Minibinder design against UPF0235 protein ENN44_07370

The target is UPF0235 protein ENN44_07370 from Methanomicrobiaceae, or possibly one domain of it.

Target sequence: MAAIDDAITAEEGGFVLTLDVSAGSKKERFPAGFNEWRSAVQIQIKAPAIEGRANKAIVELIASETGLKKKDIMILSGATSTIKRVRIRGCTPEGMAAFLAGRL

Starting binder sequence: DESISLEELKAFRKFFVRFYFRMTEKLSKKGHKKALRAFAKFFEKVMRIIERMIRELRRREEEERQ

Predicted starting complex, target first:
């Protein structure tokens, strides 16, 4: 529980979720685990590690698993690393933390 | 004998998650922090049960197809 909260940073109008992305996976999964070293929620996508394709797949998978609208899910950085930050609206940080904890 | 199907359980999960997010947003706006925390703990417990049930039903359906 406390470890998951470290991946969630409150902001005005929403929060930022820190993700550890595994691209090119055989199956898609969100959440796929928690990276304690990076304080990041793991996510697995089939799309290759090509920024535009990976970002689209991340948004689509989060929307599908949570029921949030795609417009409420925004990738904040175009970094080439596996760690990505995602701005989320339409739910509370507490709501997201409970959702993640229930699925892990 | 009134078992729930995998598809019914998945549909309920999707509804329950959306309901949870909507209600927690409303409770947060009204400043009902104690209620919000209690509801989050309840939601977490129920989600663990639902996910366990989904895993079990998937396993049963996979075995029936083999």
């Amino acid at each position: 529980m406390a470890a998951i909260d470290d991946a969630i940073t409150a902001e005005e109008g929403g929060f930022v979720l820190t993700l550890d992305v595994s691209a090119g996976s055989k199956k898609e999964r969100f959440p796929a685990g928690f990276n304690e070293w990076r304080s990041a929620v793991q996510i697995q996508i089939k799309a290759p590690a090509i920024e535009g394709r990976a970002n689209k797949a991340i948004v689509e998978l989060i929307a599908s698993e949570t029921g949030l609208k795609k417009k409420d899910i925004m990738i904040l950085s175009g970094a080439t690393s596996t760690i990505k930050r995602v701005r989320i609206r339409g739910c509370t940080p507490e709501g997201m933390a409970a959702f993640l904890a229930g699925r892990l | 004998d009134e078992s729930i199907s995998l598809e019914e359980l998945k549909a309920f999960r999707k509804f329950f998650v959306r309901f949870y997010f909507r209600m927690t947003e409303k409770l947060s706006k009204k400043g009902h922090k104690k209620a919000l925390r209690a509801f989050a703990k309840f939601f977490e417990k129920v989600m663990r049960i639902i996910e366990r049930m989904i895993r079990e039903l998937r396993r049963r359906e996979e075995e029936e197809r083999q």

All structures and effects on binding are computed estimates, untested by experiment.

Should the binder carry V to T at position 17, its predicted affinity rises. On the binder's first helix, V17 lies against target T66 and F99, while the similarly sized T17 keeps only F99. Binder R18 and Y20 gain hydrogen bonds to the backbone of target S64 and G95, respectively, so the benefit may be indirect. This becomes the current lead.

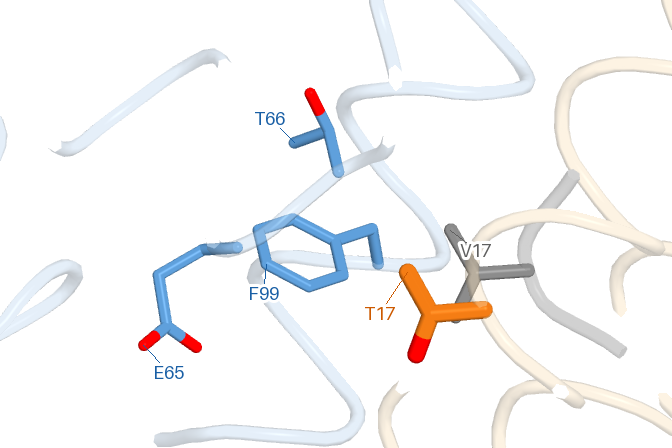
V to T at position 17 beside target E65, T66 and F99, with the old side chain gray, the new one orange and the target blue. Here and below, any dashes link polar atoms that lie close in one sampled model; some don't hold up in repeat predictions, and the text doesn't count them.

In silico, K to E at position 41 should leave affinity about the same. This second-helix position has no lasting contact with the target in either form, which probably explains why reversing its charge matters little. The change is not kept.

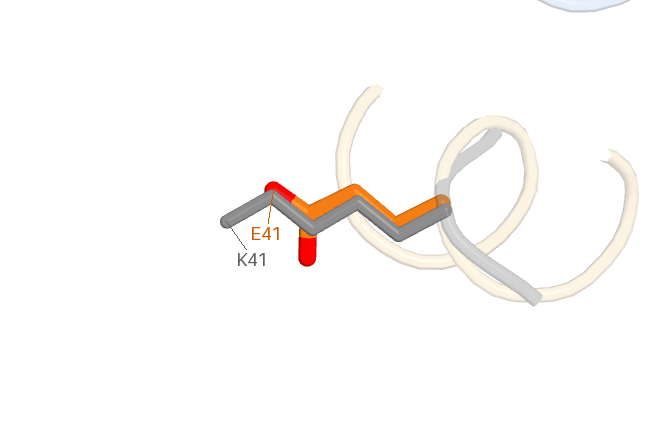
K to E at position 41, with no target residue close enough to draw.

The next round pairs T to H at position 24 with E to V at position 44, and predicted affinity improves. T24 only grazes target T92, whereas the longer H24 hydrogen-bonds to it and rests against both T92 and G95. V44 keeps the contact E44 has with target A101 and adds A98, a nonpolar match for two alanines. Either change could be responsible, and both join the current lead.

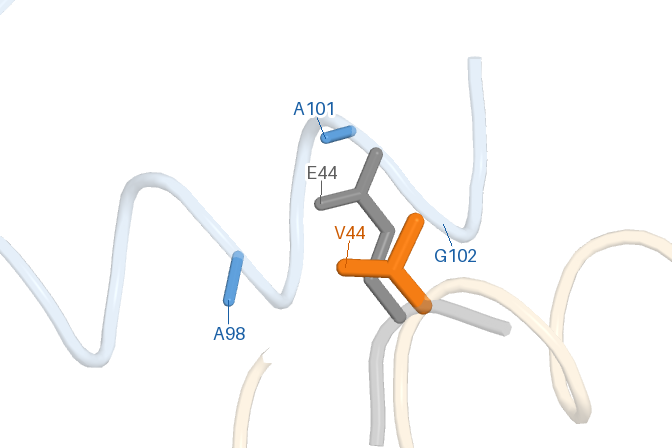
E to V at position 44, with target A98, A101 and G102.

Swapped into the current lead, F to Y at position 21 is predicted to impair binding severely. F21 nestles among target T66, C91, M96 and F99, but the variant has no reliable bound model. The added hydroxyl plausibly finds neither room nor a partner in this largely nonpolar pocket. The change is dropped.

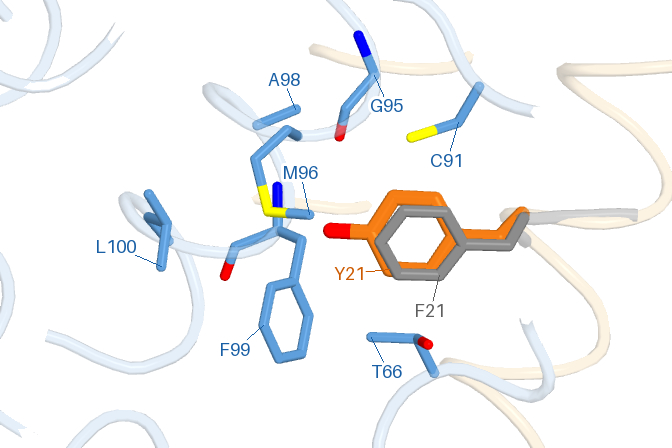
F to Y at position 21, overlaid on the earlier pose, with target T66, C91, M96 and F99.

The variant with F to L at position 21 gives a predicted gain in affinity. L21 touches target T66 and G95, giving up the ring's contacts with C91, M96 and F99. Binder Y20 now reaches target A98, and binder E25 reaches target C91 and T92, although some hydrogen bonds are lost. A smaller but still hydrophobic side chain may let the helix settle better. L21 is carried forward.

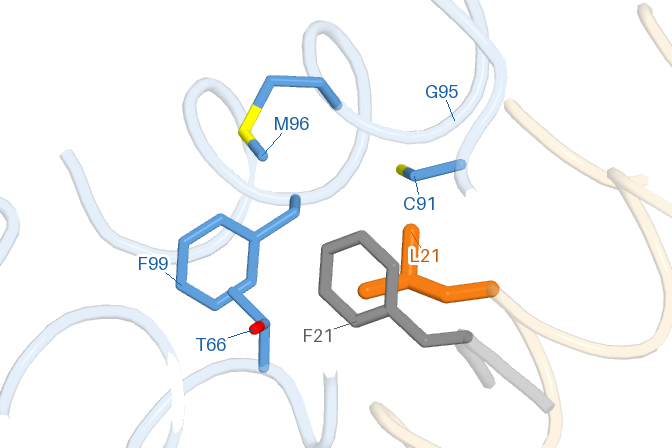
F to L at position 21, with target T66, C91, G95, M96 and F99.

With T to Y at position 17 and H to L at position 24, the likely result is a large loss in affinity. No convincing complex emerges. Tyrosine may be too bulky for the spot beside target F99, and leucine cannot replace the hydrogen bond from H24 to target T92. The two effects cannot be separated, and neither change is kept.

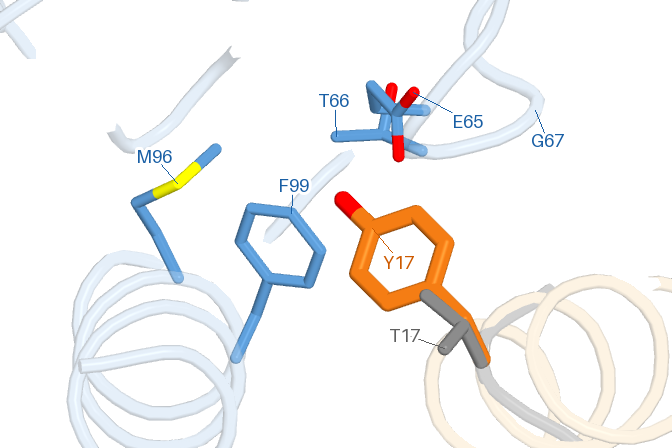
T to Y at position 17, overlaid on the earlier pose, with target E65, T66 and F99.

Should the binder carry R to H at position 13 and E to D at position 51, its predicted affinity falls sharply. Both original residues touch target R103, R13 as a like charge and E51 through a salt bridge. The variant cannot be placed with confidence. The shorter aspartate may fail to reach R103, though H13 could also contribute. The current lead stands.

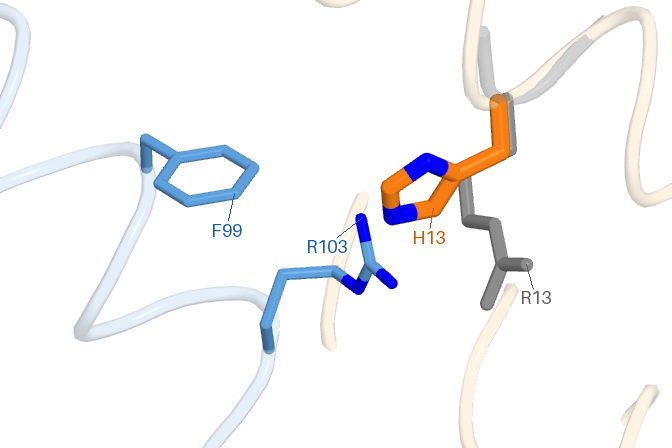
R to H at position 13, overlaid on the earlier pose, with target F99 and R103.

In silico, L to S at position 21 with E to Y at position 25 should lower affinity greatly. The binding mode becomes uncertain. Serine is small and polar where leucine covers target T66 and G95, and tyrosine may crowd the target loop from G90 to T92, where E25 lies. Both are discarded.

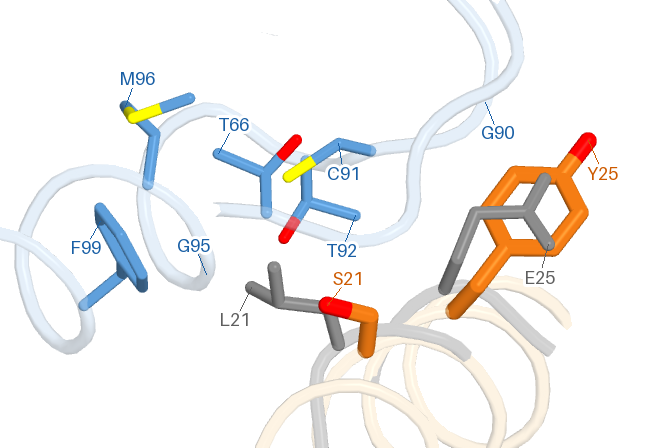
L to S at position 21 and E to Y at position 25, with target T66, G90, C91, T92 and G95.

Changing R to G at position 22 leaves predicted affinity essentially as is. Neither residue engages the target consistently. Glycine tends to destabilize helices, but no cost is apparent here. The current lead keeps R22.

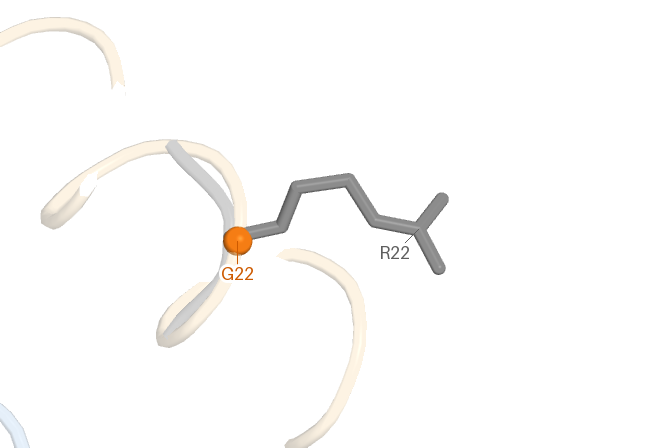
R to G at position 22, with no target residue in drawing range.

Swapped into the current lead, F to L at position 16 and Y to F at position 20 boost predicted binding. Position 16 stays off the interface, and F20 lies on target G95 and A98 just as Y20 does. Shedding a hydroxyl may suit that nonpolar patch, but the contacts do not explain the gain or show which change matters. Both are carried forward.

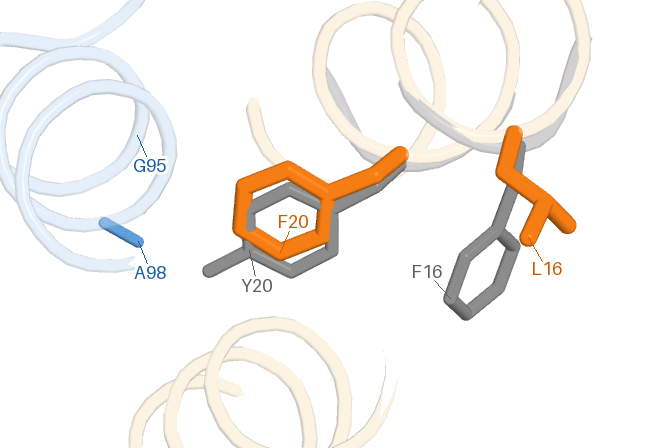
Y to F at position 20 and F to L at position 16, with target G95 and A98.

The variant with L to A at position 21 and E to N at position 51 gives a large predicted loss in affinity. It has no dependable docked structure. Alanine probably underfills the space by target T66, C91 and G95, while neutral asparagine cannot form the salt bridge to target R103. Either could be costly, and neither is adopted.

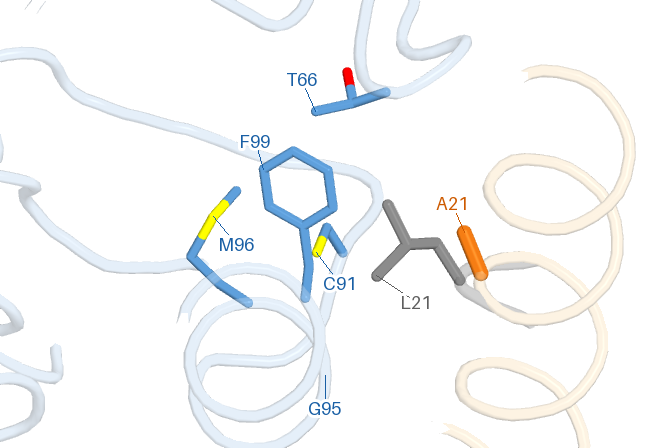
L to A at position 21, overlaid on the earlier pose, with target T66, C91 and G95.

With I to F at position 4 and K to R at position 26, the models suggest no real difference in affinity. Position 4, in a loop, and position 26, on the first helix, make no persistent target contact before or after. The current lead is unchanged.

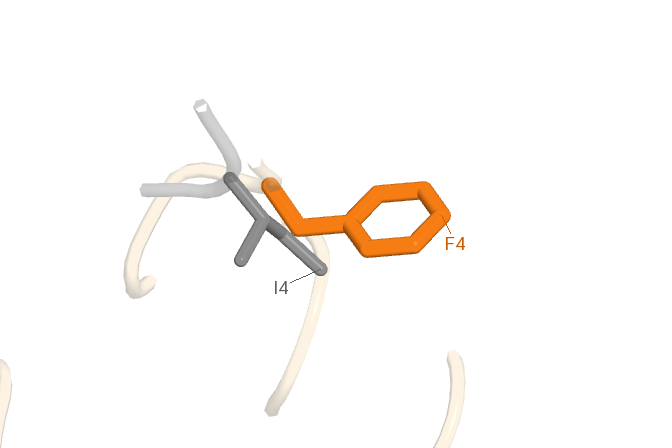
I to F at position 4, with no target residue near enough to show.

Should the binder carry E to L at position 25 and M to L at position 47, its predicted affinity holds steady. L25 meets target G90, C91 and T92 as E25 does, suggesting that the charge is dispensable. L47 adds target F99 and R103 to the G102 contact of M47, and binder R13 gains a salt bridge to target E65. The extra contacts bring no net benefit, so the pair is set aside.

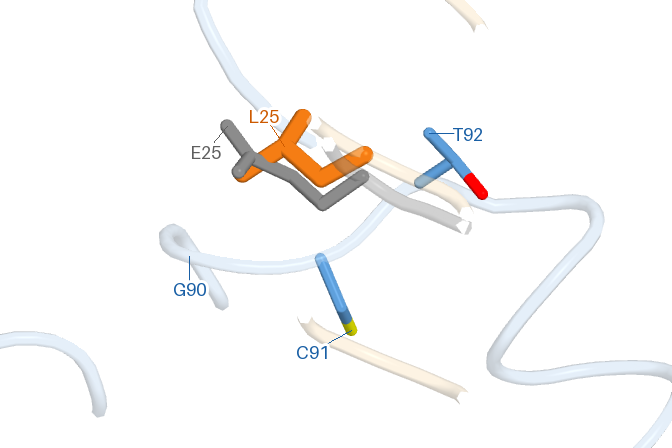
E to L at position 25, with target G90, C91 and T92.

In silico, K to R at position 14 with M to K at position 47 should reduce affinity drastically. No trustworthy pose results. K14 only brushes target S64, and arginine preserves its charge. The likelier cause is K47, which replaces a nonpolar contact on target G102 with a positive charge near target R103, though it is not tested alone. Neither is kept.

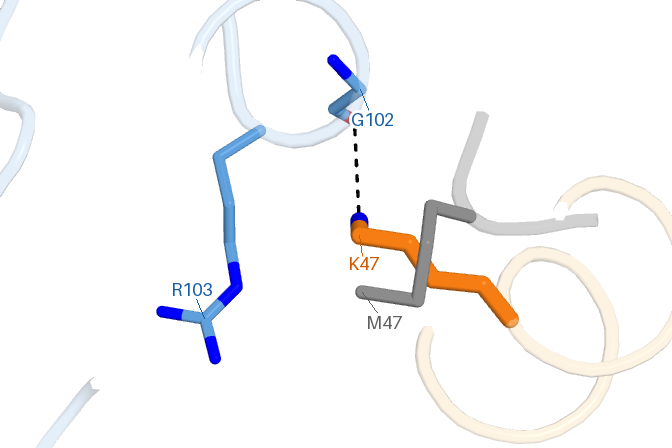
M to K at position 47, with target G102 and R103.

Combining K to E at position 29 with M to L at position 47 leaves predicted affinity about where it was. Position 29 has no stable target contact either way. L47 again spans target F99, G102 and R103, so leucine looks like an acceptable substitute with no clear advantage. The current lead stays.

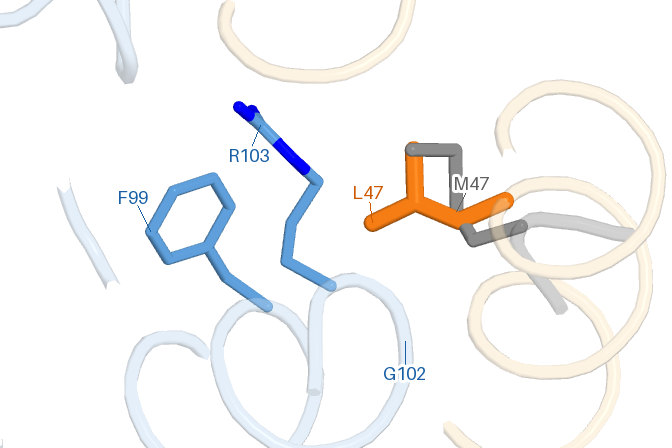
M to L at position 47, with target F99, G102 and R103.

Swapped into the current lead, F to Q at position 20 and E to D at position 25 badly impair predicted binding. Q20 hydrogen-bonds to the backbone of target G95 but loses the ring's packing on G95 and A98. The shorter D25 lets go of target G90 and C91 and only skims T92. Binder H24 also loses its hold on target T92, and binder F43 leaves target A98. One new hydrogen bond apparently cannot offset so much lost contact, and both changes are dropped.

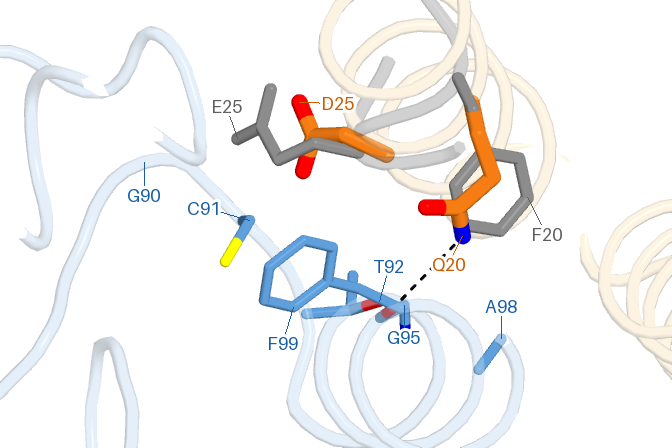
F to Q at position 20 and E to D at position 25, with target G90, C91, T92, G95 and A98.

The variant with L to K at position 21 and E to K at position 25 gives a steep predicted loss in affinity. Its placement on the target is unresolved. K21 would probably bury a charge by target T66, C91 and G95, and K25 adds another against the target's G90 to T92 loop. Neither is retained.

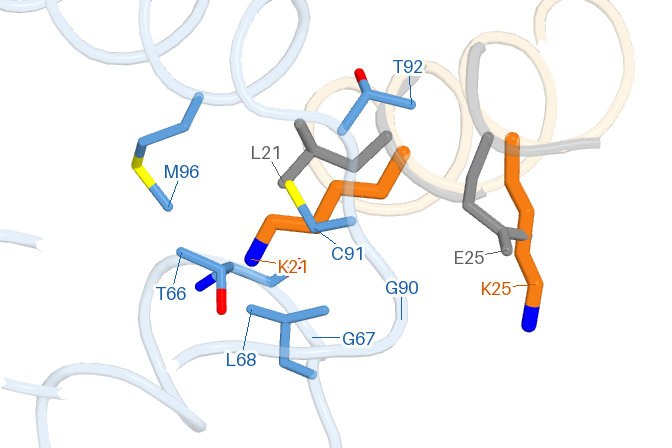
L to K at position 21 and E to K at position 25, overlaid on the earlier pose, with target T66, G90, C91 and T92.

The best design overall carries L16, T17, F20, L21, H24 and V44. Its interface is modeled with confidence, and it is predicted to bind far better than the starting design.

Final binder sequence: DESISLEELKAFRKFLTRFFLRMHEKLSKKGHKKALRAFAKFFVKVMRIIERMIRELRRREEEERQ

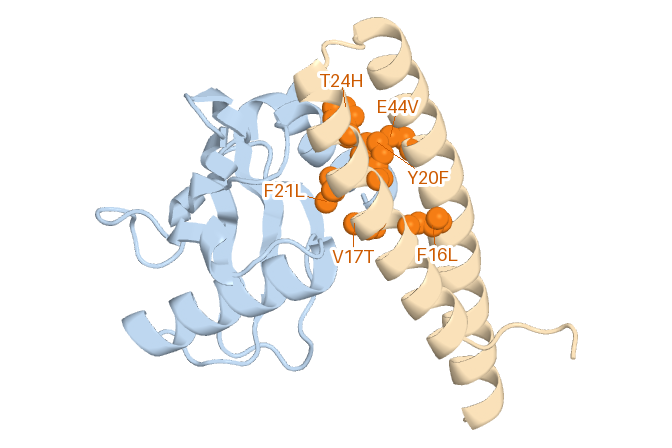
The final complex, with the target pale blue, the binder pale orange and side chains that differ from the start as orange spheres.

The predictions favor a mostly nonpolar face against the target helix from G95 to G102, with polar anchors at either end. On the binder's first helix, that means a compact T17 beside target T66 and F99, an aromatic F20 over target G95 and A98, and a medium hydrophobic L21 by target T66, C91 and G95. H24 hydrogen-bonds to target T92, and position 25 accepts glutamate or leucine against the adjoining target loop. On the second helix, F43 and V44 cover target A98 and A101, methionine or leucine at position 47 covers target G102, R48 hydrogen-bonds to the backbone of target A101, and E51 pairs with target R103.

The clearest thing to avoid is tyrosine at position 21. Paired changes also argue, less directly, against tiny or charged residues there, bulk at 17, leucine at 24, glutamine at 20, tyrosine, aspartate or lysine at 25, lysine at 47, and shortening or neutralizing E51. The changes tried at binder positions 4, 22, 26, 29 and 41, away from the interface, make little predicted difference.